# Minibinder substitutions against a MazG-like nucleotide pyrophosphohydrolase

The target was a MazG-like nucleotide pyrophosphohydrolase from unclassified Caudoviricetes.

Target sequence: MSLLYAQKDVAQFMRTAGQVVRESPTVPEWSEGQRGPVRLIAKQLRYVSDQAEAAAEVMPTEQSLRVRLLVEELAELVEAIVTDDLVGIADGTTDLSVVNIGTMCTFGLPAGPLWDEVHASNMSKFVDGKALKDSSGKVIKGPGYFKADCGAVMYS

Starting binder: SEEQQARIDELDVQIEGLRPYFKRGSKQYAEMVRASEDPGELIAEFLEFTQELGEQANNLFDQLGAVYAQ

The two are predicted to dock like this:
Amino acid sequence: MSLLYAQKDVAQFMRTAGQVVRESPTVPEWSEGQRGPVRLIAKQLRYVSDQAEAAAEVMPTEQSLRVRLLVEELAELVEAIVTDDLVGIADGTTDLSVVNIGTMCTFGLPAGPLWDEVHASNMSKFVDGKALKDSSGKVIKGPGYFKADCGAVMYS
Amino acid sequence: SEEQQARIDELDVQIEGLRPYFKRGSKQYAEMVRASEDPGELIAEFLEFTQELGEQANNLFDQLGAVYAQ
Repeated sequence: MSLLYAQKDVAQFMRTAGQVVRESPTVPEWSEGQRGPVRLIAKQLRYVSDQAEAAAEVMPTEQSLRVRLLVEELAELVEAIVTDDLVGIADGTTDLSVVNIGTMCTFGLPAGPLWDEVHASNMSKFVDGKALKDSSGKVIKGPGYFKADCGAVMYS
Repeated sequence: SEEQQARIDELDVQIEGLRPYFKRGSKQYAEMVRASEDPGELIAEFLEFTQELGEQANNLFDQLGAVYAQ
């Protein structure tokens, strides 16, 4: 499985769910009022990232290393999003993907089969290729929905 | 507003000011734990250190959240 393949799958899901998928690098517009709560999240993530770094240094394990790497890249990505730093977003999304796959490698997880199972489950939420939505506009599970069975996939 | 932005900037300085203190302290604990044959008490001290800093940080996050809610 390639990253291009995964991006196509997620874009299919997003379009079906009524989300915007852009064909070229773009920073969507947002107001300072909308940005404020996300700035707070960026500060909280940076604090959690410092904690994860400290834990991995004081009590090093494969698990604490993976948690440190995941949180660090997420904090960097959210900081880039908050500042409309599109180059930083490109770097951060790529780096987060690398460390996430590294976590799969550490735990011996089969990325391709797991991806296909989860994607099929996500697409099963829709009815005849259309999203059912509640009064708030949130996508709800259609009658054909099935929960991904990662246990069956990872041991097959 | 100018007044809100000045408050945000002040809180940002305080939040960023906690980081080097925390990083130095946690690095010192990592070195002490690595050198110890029986690090249990050092790990407990490290956790207390992180809890005290966490209280300070959470207080600043609460203040910042309140400004953003205005």

Every structure and binding outcome here came from prediction, and nothing was measured.

## Contacts along the two binder helices

The first mutant combined R19H, I43F and Y68A. In the starting binder, R19 lay against target R46 and formed a salt bridge with target D50, while I43 touched target M59 and Y68 covered target G36 and L40. Predicted binding was far weaker, with no reliable pose. Losing the salt bridge or the tyrosine ring could have been responsible, but the substitutions were not separated.

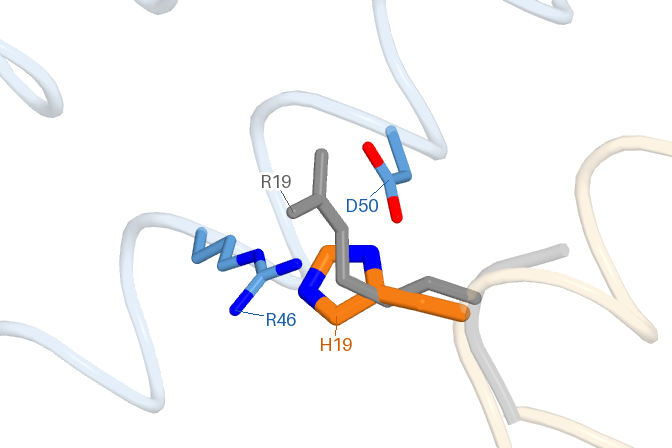
R19H near target R46 and D50, with the old side chain in gray, the new one in orange and target residues in blue. Only one of the repeated predictions is pictured each time, with dashes for its possible hydrogen bonds; the discussion ignores those that don't recur across predictions.

G54R, F61D and L64A followed in helix 2. Binder G54 made a backbone hydrogen bond to target Y47, F61 nestled among target L40, K43, Q44 and Y47, and L64 touched target L40. The modelled interaction became much weaker, and the binder's placement was uncertain. Plausibly, the mutant stripped away hydrophobic packing while crowding the space that glycine had left open.

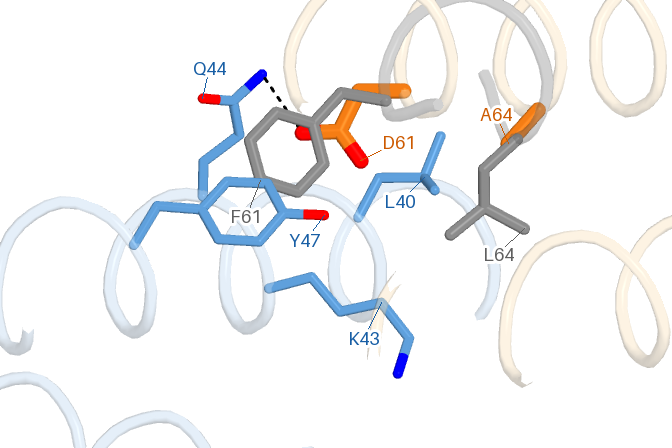
F61D and L64A beside target L40, K43, Q44 and Y47.

F22Y and F46W changed two aromatic residues. Binder F22 rested on target D50, Q51 and A54, and F46 on target A54, V58 and M59. Predicted binding was stronger, and this mutant became the template, the best design so far and the base for further substitutions.

Y22 kept the same partners, while W46 also reached target A55. Binder T50 picked up target Q51, L64 reached target K43, and the backbone hydrogen bond to target Y47 passed from binder G54 to L53. Binder K23 lost its salt bridge to target E53. The larger tryptophan may have filled the hydrophobic patch better, though neither substitution was tried alone.

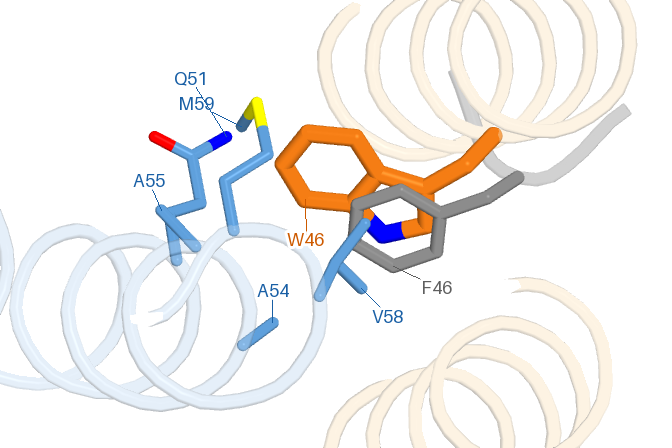
F46W among target Q51, A54, A55, V58 and M59.

## Target K43 and the hydrophobic patches

D12Q altered the binder aspartate that paired with target K43. On its own, it made the modelled interaction far weaker, leaving no dependable pose. Glutamine can hydrogen bond but has no charge, so the salt bridge was probably an important anchor.

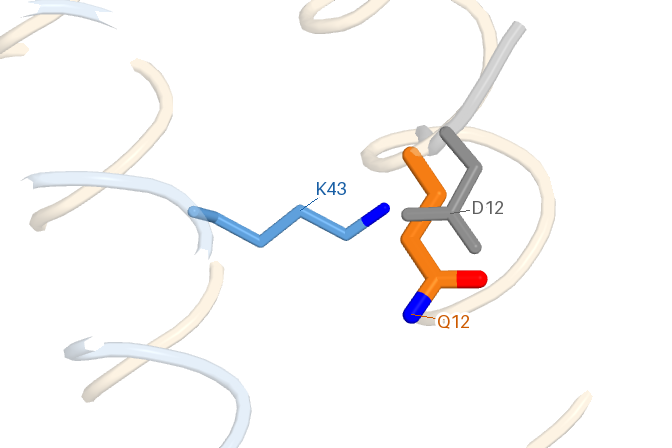
D12Q next to target K43.

Next came S26A, F61Y and L64Y. Binder S26 touched target A54, F61 sat among target L40, K43, Q44 and Y47, and L64 lay on target L40 and K43. Predicted binding was much weaker, and no convincing complex emerged. The tyrosines may have added too much bulk and polarity around target L40, although S26A could also have contributed.

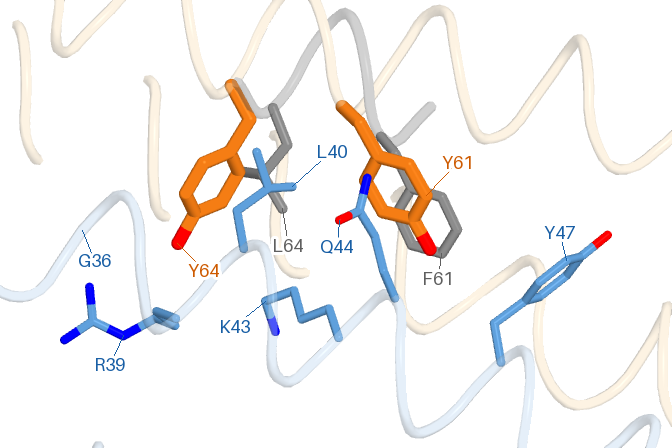
F61Y and L64Y with target G36, R39, L40, K43, Q44 and Y47.

A30Q was paired with W46F. Binder A30 lay against target E57 and V58, and W46 spanned target A54, A55, V58 and M59. The result was a far weaker modelled interaction without a settled pose. Phenylalanine had been accommodated at 46 in the starting binder, which cast suspicion on the longer side chain at 30 without isolating it.

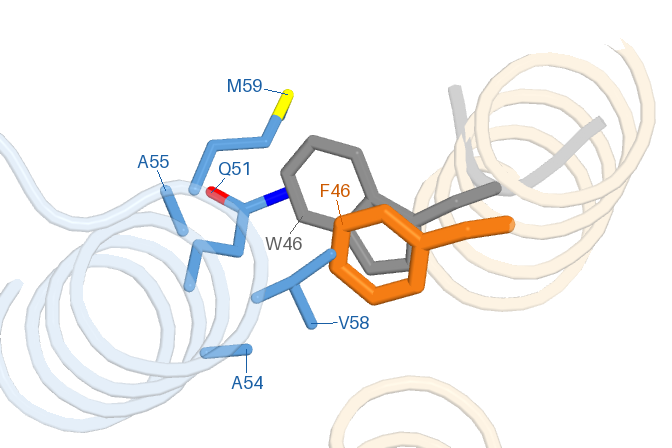
W46F beside target Q51, A54, A55, V58 and M59.

## Helix 1 and the target's acidic stretch

E16D and A30W both fell in helix 1. Binder E16 had bridged to target K43 at the start but had no consistent partner in the template, and A30 touched target E57 and V58. Predicted binding came out far weaker, with the binder's position unresolved. Tryptophan was probably too large for the alanine's space, and aspartate is also a poorer helix former than glutamate.

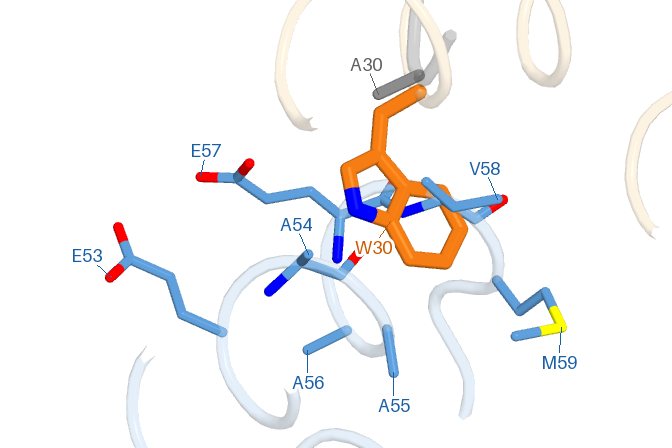
A30W overlaid on the template's pose, near target E53 through M59.

Another mutant carried Y22P, K23P and F61N. Binder Y22 rested on target D50, Q51 and A54, K23 paired with target D50, and F61 contacted target L40, K43, Q44 and Y47. The modelled interaction weakened sharply, and no pose could be trusted. Prolines cannot donate backbone hydrogen bonds and likely disrupted helix 1, while asparagine offered little of phenylalanine's packing surface.

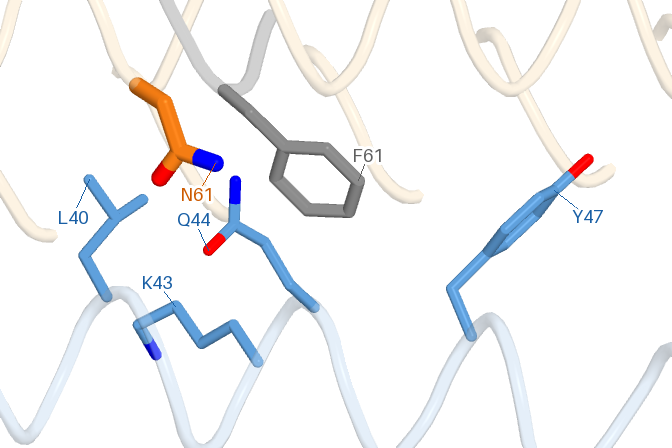
F61N overlaid on the template's pose, among target L40, K43, Q44 and Y47.

R19D and A30Y replaced the binder arginine that contacted target R46 and D50 and the alanine facing target E57 and V58. Predicted binding was far weaker, again without a credible pose. Aspartate might have suited target R46, but it would be expected to repel target D50, and tyrosine may have crowded position 30.

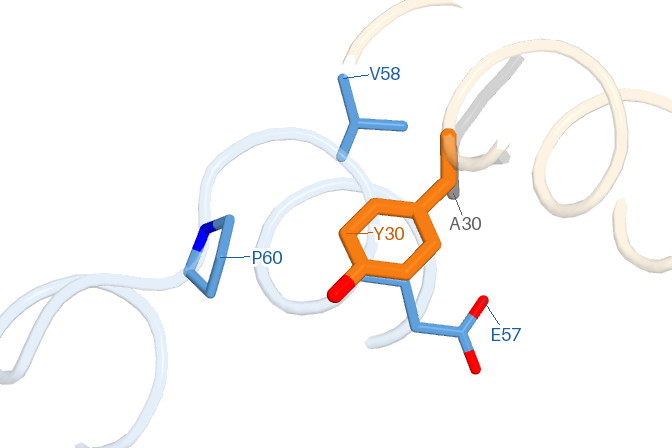
A30Y overlaid on the template's pose, beside target E57, V58 and P60.

## Target Y47 and the ends of helix 2

L53T changed the binder leucine whose backbone hydrogen bonded to target Y47. Predicted binding was far stronger, and the mutant became the template. T53 itself only grazed target Y47, but binder L18 and R19 now packed against that ring. The shorter side chain may have let helix 1 settle around the tyrosine, an indirect benefit.

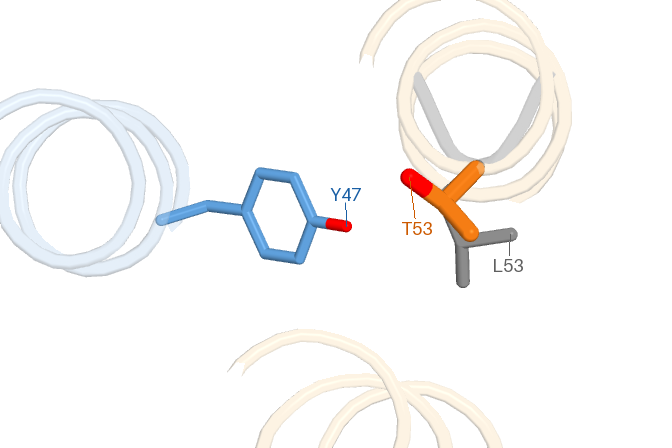
L53T next to target Y47.

I43E and Y68L lay toward opposite ends of helix 2. Binder I43 touched target M59, and Y68 covered target G36, R39 and L40. The modelled interaction got much weaker, with no well-defined placement. A charge against methionine, or less coverage from leucine, could account for it.

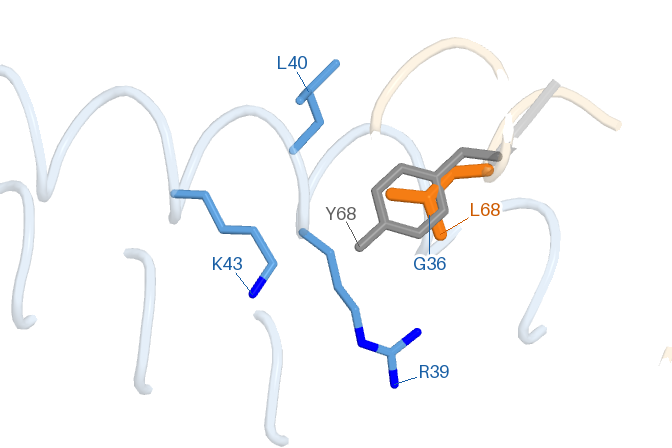
Y68L overlaid on the template's pose, near target G36, R39, L40 and K43.

## Around target D50 and E53

K23R replaced a binder lysine that by now simply lay against target D50. Predicted binding was essentially unchanged, so the template stayed. R23 kept that contact and added a salt bridge to target E53. Water competes for exposed charges, which may be why the new pairing brought no clear gain.

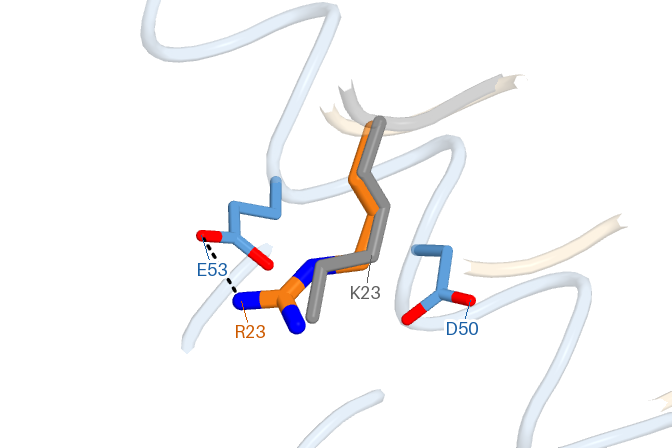
K23R with target D50 and E53.

K23R was then combined with G25T and A44R. Binder K23 touched target D50, whereas G25 and A44 had no persistent target contacts. The modelled interaction got stronger, and all three substitutions entered the template. R23 again reached target E53, while T25 and R44 stayed off the interface.

Since K23R alone had been neutral, the gain apparently needed at least one of the others. The contacts did not explain it, though replacing a flexible glycine might have steadied helix 1.

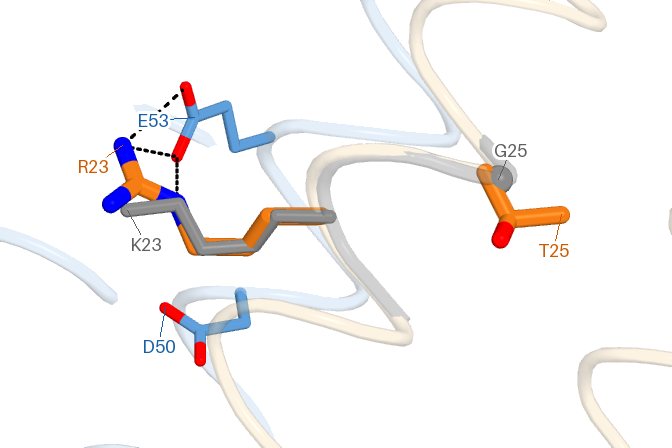
K23R and G25T, with target D50 and E53.

Y22F, E48R and T50N came next. Binder Y22 sat on target D50, Q51 and A54, E48 had no regular partner, and T50 brushed target Q51. Predicted binding stayed about level, and the template was kept. F22 retained the same partners, R48 found none, N50 hydrogen bonded to target Q51, and binder K27 paired with target E53. The new polar contacts may have merely replaced interactions with water.

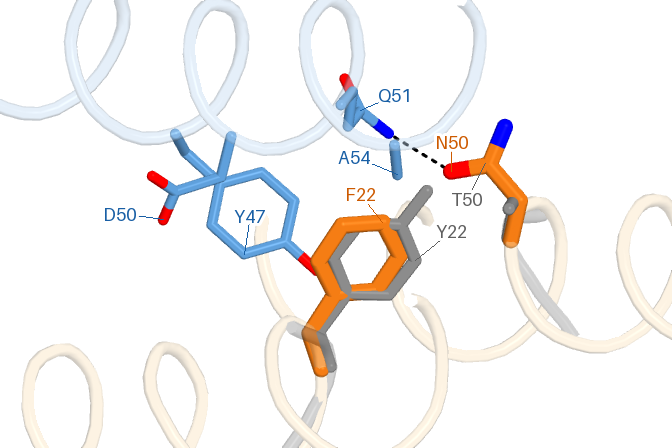
Y22F and T50N near target Y47, D50, Q51 and A54.

## The target helix from Y47 to V58

Y22F was also tried with A30F and A57R. Binder Y22 contacted target D50, Q51 and A54, A30 faced target E57 and V58, and A57 lay against target Y47. This gave a far weaker modelled interaction and no trustworthy pose. As F22 had been tolerated before, enlarging one or both alanines was the likelier cause.

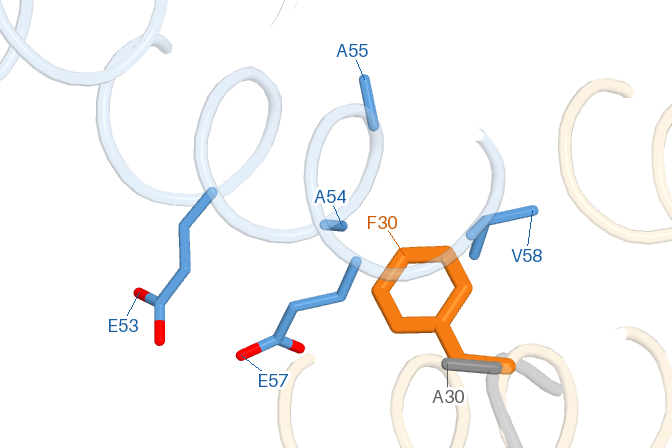
A30F overlaid on the template's pose, beside target E53, A54, A55, E57 and V58.

V13A, Y22F and T53S each trimmed a binder side chain. V13 had no lasting target contact, Y22 rested on target D50, Q51 and A54, and T53 grazed target Y47. Predicted binding was weaker, so the template stood. A13 stayed off the interface and F22 kept its partners. S53 hydrogen bonded to target Y47, but binder L18 and R19 lost their packing on that ring. Threonine may have supported this arrangement better than either leucine or serine, although T53S was not tested alone.

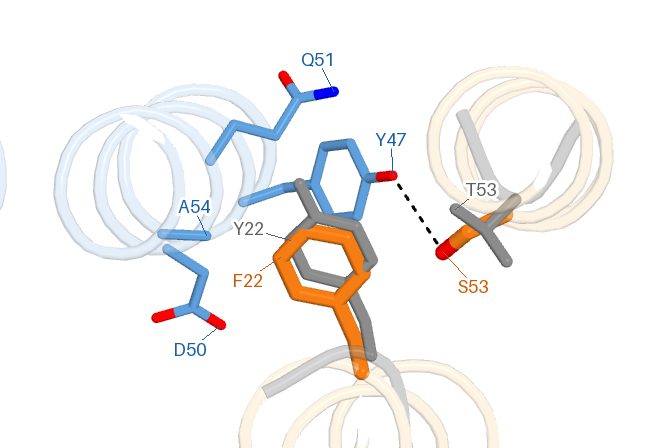
Y22F and T53S with target Y47, D50, Q51 and A54.

## The interface as a whole

The best design carried F22Y, K23R, G25T, A44R, F46W and L53T. Its predicted binding was far stronger than the starting binder's, and its interface was modelled with confidence.

Final binder: SEEQQARIDELDVQIEGLRPYYRRTSKQYAEMVRASEDPGELIREWLEFTQETGEQANNLFDQLGAVYAQ

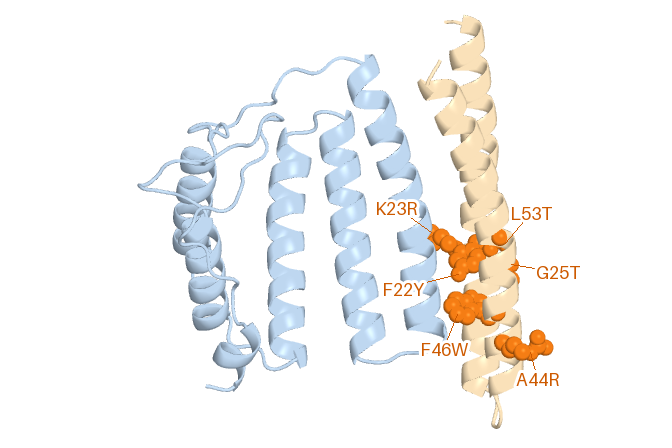
The final complex, with the target in pale blue, the binder in pale orange and side chains that differ from the start as orange spheres.

The predictions favored a negative charge at binder 12 for target K43, and threonine at binder 53, with binder L18 and R19 packed around target Y47. These had the clearest support, from single substitutions.

Combined mutants suggested the rest. Binder 19 and 23 suited positive side chains facing target D50 and E53, and binder 22 took either tyrosine or phenylalanine. Binder I43 and W46 covered the hydrophobic patch around target V58 and M59, while F61, L64 and Y68 covered the one around target L40. Binder 30 and 57 appeared to need small side chains, and every mutant that enlarged either had far weaker predicted binding.

The predictions argued against prolines in helix 1, charged or polar replacements on those hydrophobic patches, and counting on an extra hydrogen bond or salt bridge alone to improve a design.